The target is a HAD family hydrolase from Bacillota.

Target sequence: MIKAVFFDFDETLQDRTAAFERYMDGFFARFFPGVTGGELEEKKHQMRQSGNGGYVDRVKWYKGLIALWHWTDAPAAEALAEHYDRTFGDCCVIFPDAVPMLQALRKKGIVTGVITNGPSYLQNHKMDESGLRPYLDLVVVSGDVGVHKPDPALFLYACDKVQLPPADCMYVGDHPVNDIAGALSAGMQAVRMNWGWFKDQDLRADVPVIGKVSDVLQYV

Starting minibinder: MTEKEKLISNALTNGMMFLAYFKEGDPEMAKIYYDNLVRLAKKMTDDDFKEVIDKDPSLKELMEFLKNPKNHTDEKFKKIYERAKQ

All structures here are predicted, and every effect on binding is computed from them rather than measured.

Trial 1 makes two edits to the binder, Met17Lys and Arg39Lys. Met17, in helix 1, rests against the target's Ser50, Gly64 and Leu68, while Arg39, in helix 2, only grazes its Trp197 and Gln201. Predicted affinity decreases sharply, and the binder can no longer be placed reliably. Burying a charge at position 17 is the likelier cause, though the two edits are not tested separately.

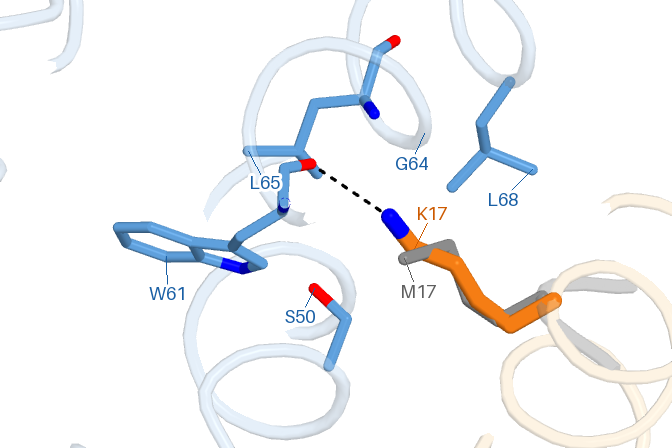
Met17Lys, with the old side chain in gray, the new one in orange, and target residues including Ser50, Gly64 and Leu68 in blue. The close-ups each come from a single predicted structure, whose polar contacts are dashed; some don't hold up in repeat predictions, and the text doesn't count them.

Trial 2 is Thr13Tyr, at a helix 1 position touching the target's Gln46. The predicted effect is strongly negative. No dependable bound arrangement emerges, possibly because the ring is too large for the space threonine occupies.

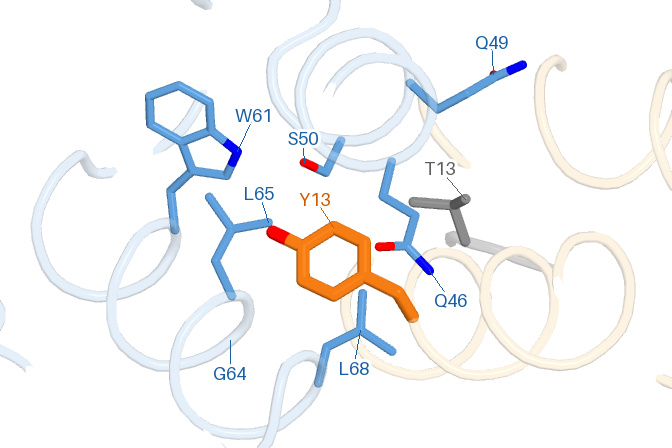
Thr13Tyr beside target residues Gln46, Gln49 and Ser50.

In trial 3, Met16His replaces a helix 1 methionine lying against the target's Leu68. Computed binding stays about level, so the edit is dropped. Histidine still reaches Leu68, while the binder's Met17 loses that contact and its Tyr21 settles against the target's Gly64. These small shifts may cancel out.

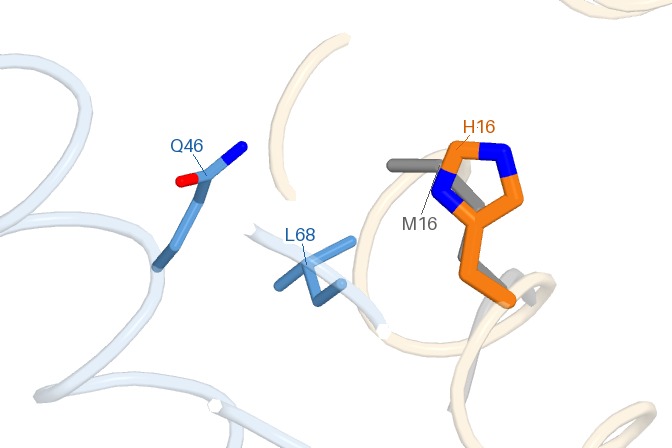
Met16His with target residues Gln46 and Leu68.

Trial 4, Met29Ser, shortens a helix 2 side chain that leans on the target's Val56 and Lys60. The variant comes out behind in the prediction. Serine hardly reaches Lys60, and the binder's Tyr21 trades a hydrogen bond to the target backbone at Gly64 for one at Trp61. Lost nonpolar packing probably explains the cost.

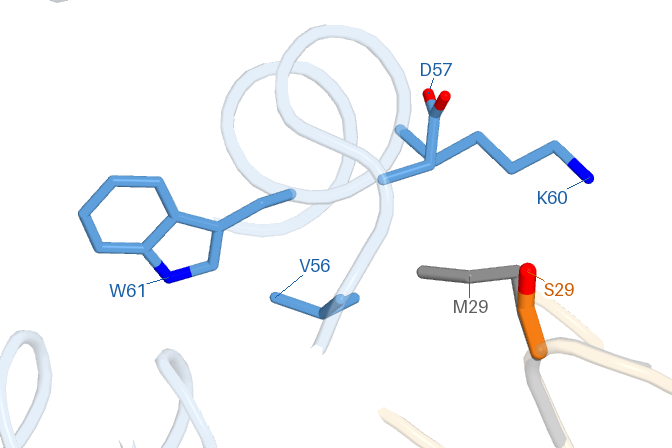
Met29Ser near target residues Val56, Lys60 and Trp61.

Trial 5 puts Met1Asn at the binder's N-terminus, where methionine touches the target's His45. Predicted affinity is essentially unchanged. Asparagine finds no lasting partner, which suggests that this terminal contact is worth little. The starting design remains the parent sequence.

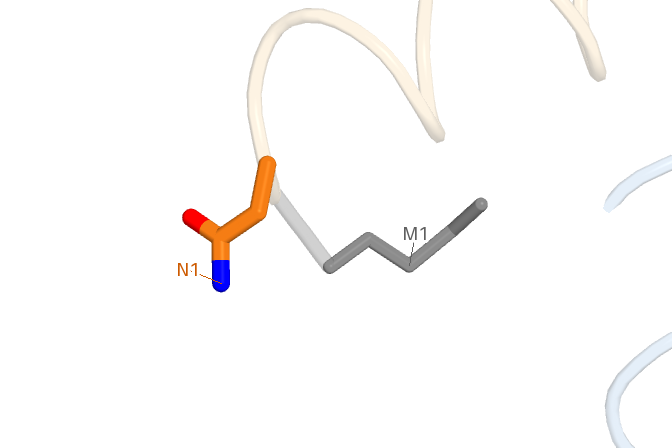
Met1Asn, with the old binder overlaid on the new pose and no target residue near enough to draw.

Trial 6 is Tyr21Phe in helix 1. The tyrosine lies against the target's Lys60 and hydrogen bonds to the backbone of Lys60 and Gly64. Computed binding goes up, and the edit enters the parent sequence. Phenylalanine gives up both hydrogen bonds but presses against both residues. A hydroxyl must shed water to enter an interface, and here its bonds may not repay that cost.

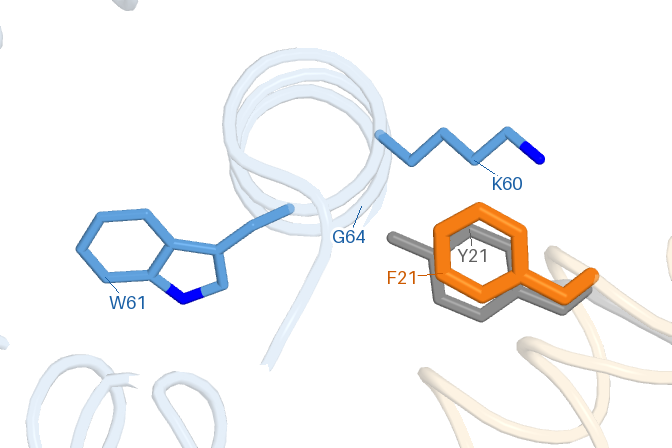
Tyr21Phe with target residues Lys60, Trp61 and Gly64.

Trial 7 pairs Thr13Val with Lys55Ser. Thr13 contacts the target's Gln46, whereas Lys55, in helix 3, has no consistent partner. The predicted effect is neutral, and neither edit is kept. Valine touches the target's Gln46, Gln49 and Ser50, and the binder's Ser9 takes over from Met1 at target His45, adding a hydrogen bond. Valine is close to threonine in shape, which may be why it fits where tyrosine does not.

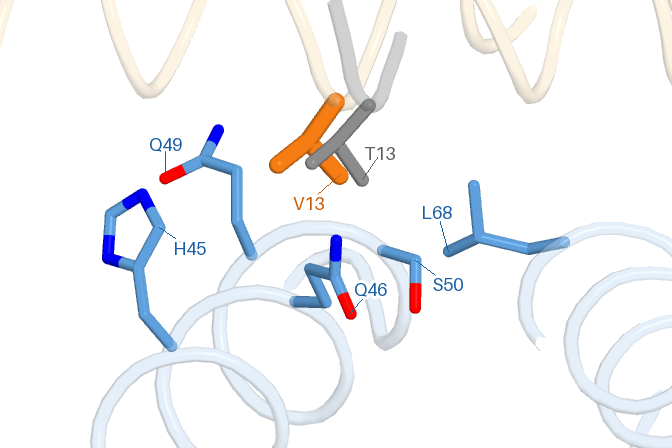
Thr13Val among target residues His45, Gln46, Gln49 and Ser50.

Trial 8 combines Ser9His and Ile32Trp. Ser9, in helix 1, brushes the target's His45, and Ile32, in helix 2, sits on its loop residues Asn52 and Val56. Predicted affinity decreases. Tryptophan extends the contact to target Tyr55, while histidine only skims target Glu42 and His45. The contacts do not explain the loss, and either edit could be responsible.

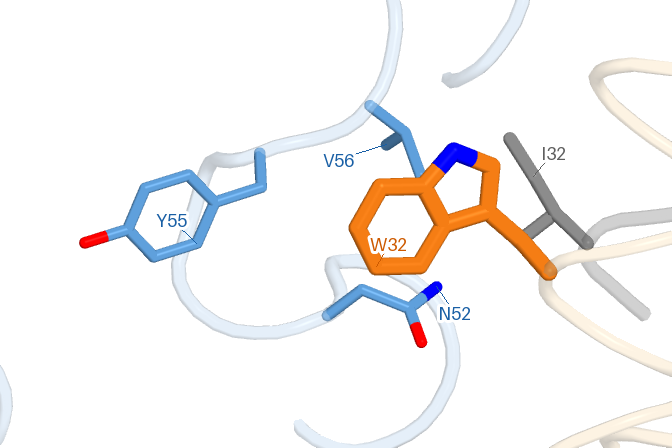
Ile32Trp beside target residues Asn52, Tyr55 and Val56.

In trial 9, Met17Phe replaces a methionine that now contacts the target's Ser50 and Gly64. The prediction is roughly a tie, so methionine stays. The ring also reaches target Trp61, Leu65 and Leu68, and binder Lys6 meets target His45. However, the binder's Phe21 and Asp26 lose packing against target Gly64 and Lys60, respectively, so the gains may come at their expense.

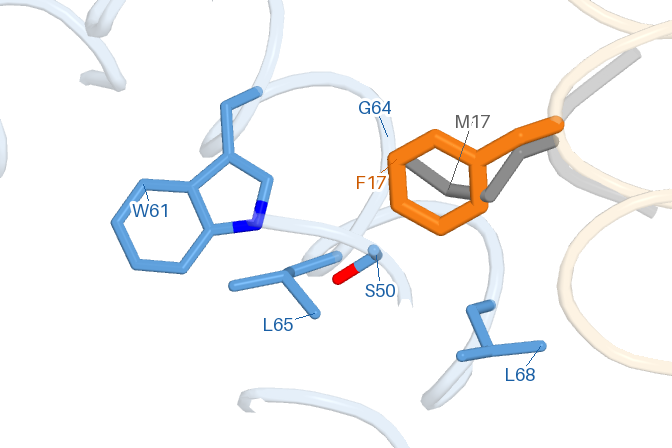
Met17Phe with target residues Ser50, Trp61, Gly64, Leu65 and Leu68.

Trial 10, Phe21Glu, swaps the ring lying on the target's Lys60 and Gly64 for an acidic side chain. Computed binding goes down steeply. Glutamate makes only glancing contact with Lys60, despite their opposite charges. This site seems to want a ring against the lysine's hydrocarbon stem and the backbone that glycine leaves exposed.

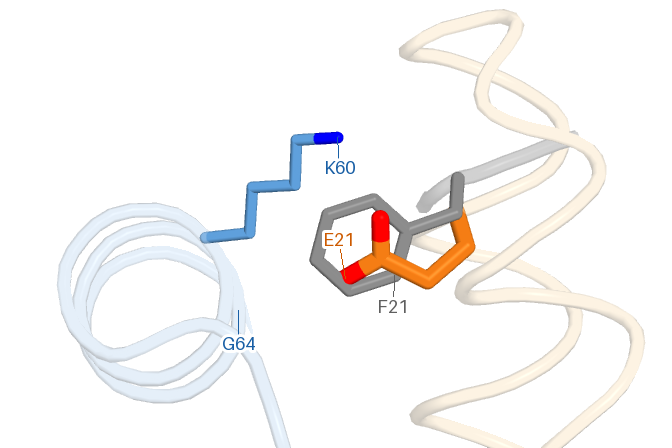
Phe21Glu near target residues Lys60 and Gly64.

Trial 11 is Met29Gln, where the parent sequence's methionine rests on the target's Lys60. The predicted effect is negative. Glutamine keeps that contact, so the contacts alone give no explanation. Since serine also falls short, the position probably needs nonpolar character and not merely length.

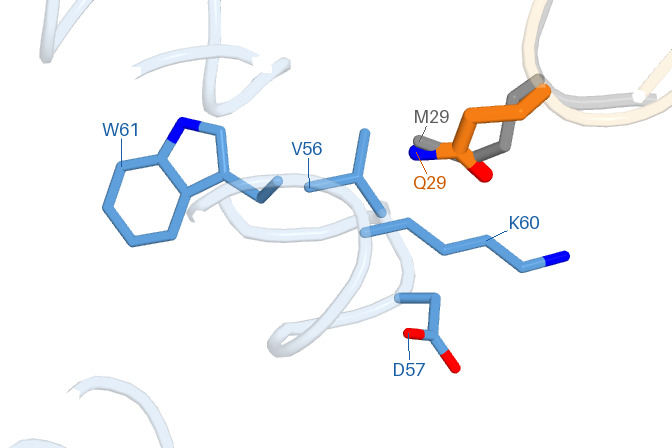
Met29Gln alongside target residues Val56 and Lys60.

With Met16Ser, trial 12 trims the side chain that meets the target's Leu68. Predicted affinity hardly moves, and the edit is set aside. Serine retains only a faint contact there. Together with the histidine result, this suggests that position 16 contributes little.

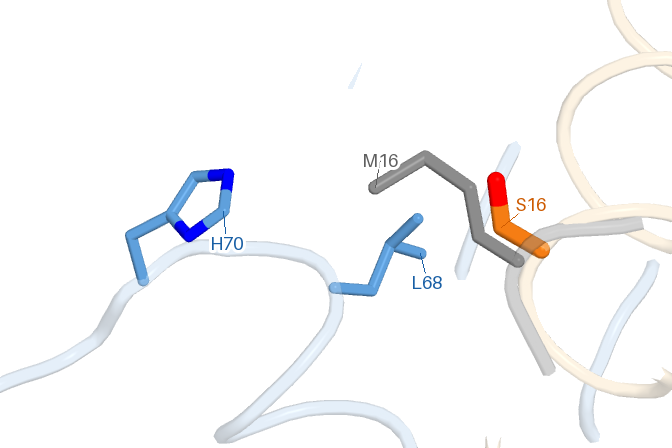
Met16Ser with target residues Leu68 and His70.

Trial 13, Ile32Thr, puts a smaller, more polar residue where isoleucine covers the target's Asn52 and Val56. Computed binding is much the same, and isoleucine stays. Threonine scarcely reaches either residue, so close packing here appears dispensable.

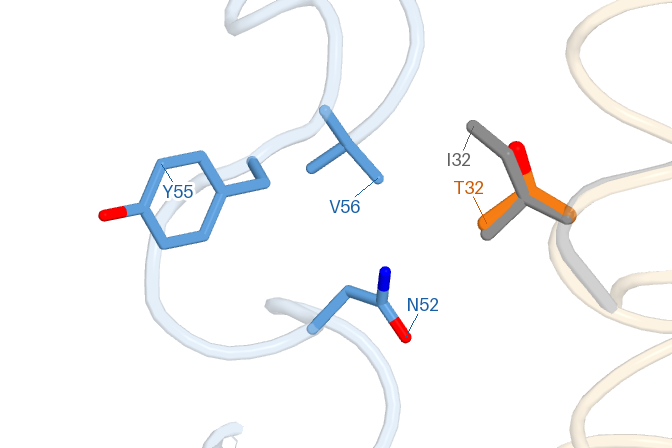
Ile32Thr near target residues Asn52, Tyr55 and Val56.

Trial 14 is Ala20Phe, at a helix 1 alanine with no stable target contact. Predicted affinity increases, and the edit joins Tyr21Phe in the parent sequence. The ring lies across the target's Lys63, Gly64 and Ala67, and binder Lys6 picks up target His45. Glycine and alanine leave a shallow patch on a helix, which a flat, nonpolar ring is probably well suited to cover.

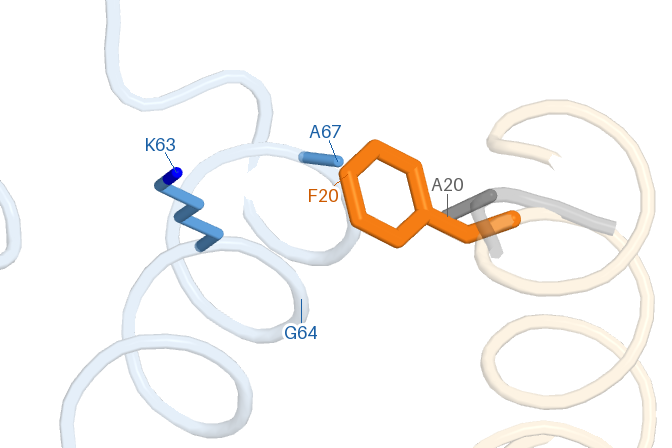
Ala20Phe with target residues Lys63, Gly64 and Ala67.

In trial 15, Lys6Arg changes the helix 1 lysine now touching the target's His45. The variant draws level in the prediction and is not adopted. Arginine makes the same contact, so either long, basic side chain seems to serve.

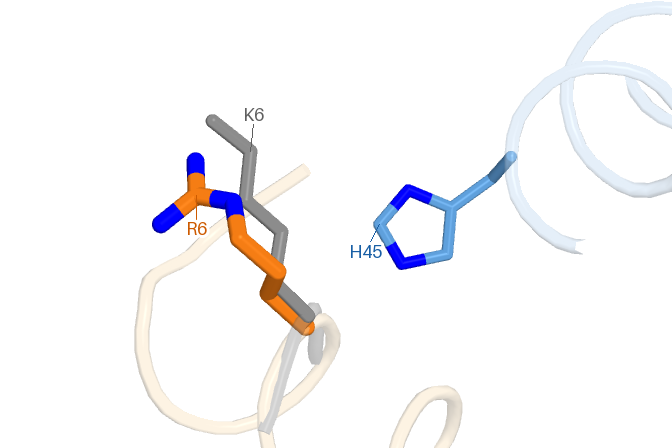
Lys6Arg beside the target's His45.

Trial 16 combines Thr13Ser and Phe20Asn. Thr13 meets the target's Gln46, and Phe20 covers its Lys63, Gly64 and Ala67. The pair comes out far behind in the prediction. Serine holds on to Gln46, but asparagine loses Lys63 and only brushes Gly64 and Ala67. That points to the missing ring, although a cost from Thr13Ser cannot be excluded.

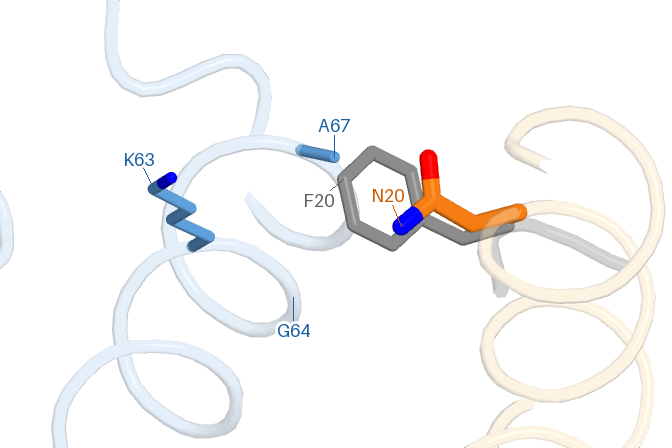
Phe20Asn near target residues Lys63, Gly64 and Ala67.

Trial 17 makes Asn10Ser and Phe22Val, both in helix 1. Asn10 hydrogen bonds to the target's His45 and lies against both it and Gln49, while Phe22 has no persistent target contact. The predicted effect is positive, and both edits are kept. Serine hydrogen bonds to His45 and Gln49, and valine stays off the interface. Further hydrogen bonds link the binder's Lys6 backbone to target His45 and binder Asn14 to the target's Gln49 backbone. Binder Met1 also reaches target Glu42, while binder Asn36 loses its bond to target Asn52. The shorter serine may let the helices sit closer, but neither edit can be credited alone.

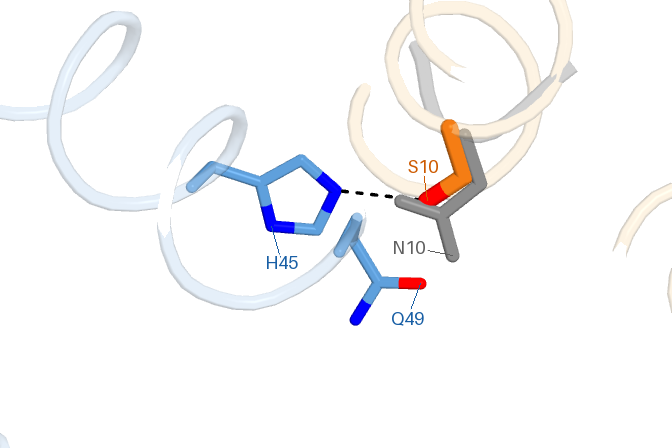
Asn10Ser with target residues His45 and Gln49.

The best design overall carries Asn10Ser, Ala20Phe, Tyr21Phe and Phe22Val. It comes out far ahead of the start in the prediction, with a confidently modelled interface.

Final sequence: MTEKEKLISSALTNGMMFLFFVKEGDPEMAKIYYDNLVRLAKKMTDDDFKEVIDKDPSLKELMEFLKNPKNHTDEKFKKIYERAKQ

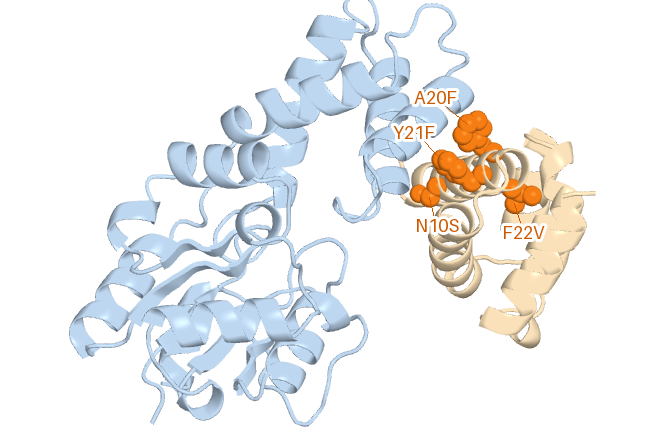
The final complex, with the target in pale blue, the binder in pale orange, and side chains that differ from the start as orange spheres.

Against this target, the predictions favor nonpolar cover for the helix around its Lys60, Gly64 and Ala67. On the binder, that means phenylalanine at positions 20 and 21, methionine at 29, and methionine or phenylalanine at 17. Near the target's His45, Gln46 and Gln49, they favor compact side chains: threonine or valine at binder position 13 and, as tested alongside Phe22Val, a hydrogen-bonding serine at 10. The modelled interface also retains a salt bridge from binder Asp26 to target Lys60 and a hydrogen bond from binder Tyr33 to the target's Ser50 backbone, though no trial edits either residue.

Binder positions 1, 6 and 16 tolerate the substitutions tried, and 32 accepts threonine. The predictions argue against tyrosine at 13, glutamate at 21 and polar residues at 29. Less certainly, because they come from paired edits, they also disfavor lysine at 17, asparagine at 20, and added bulk at 9 and 32 together.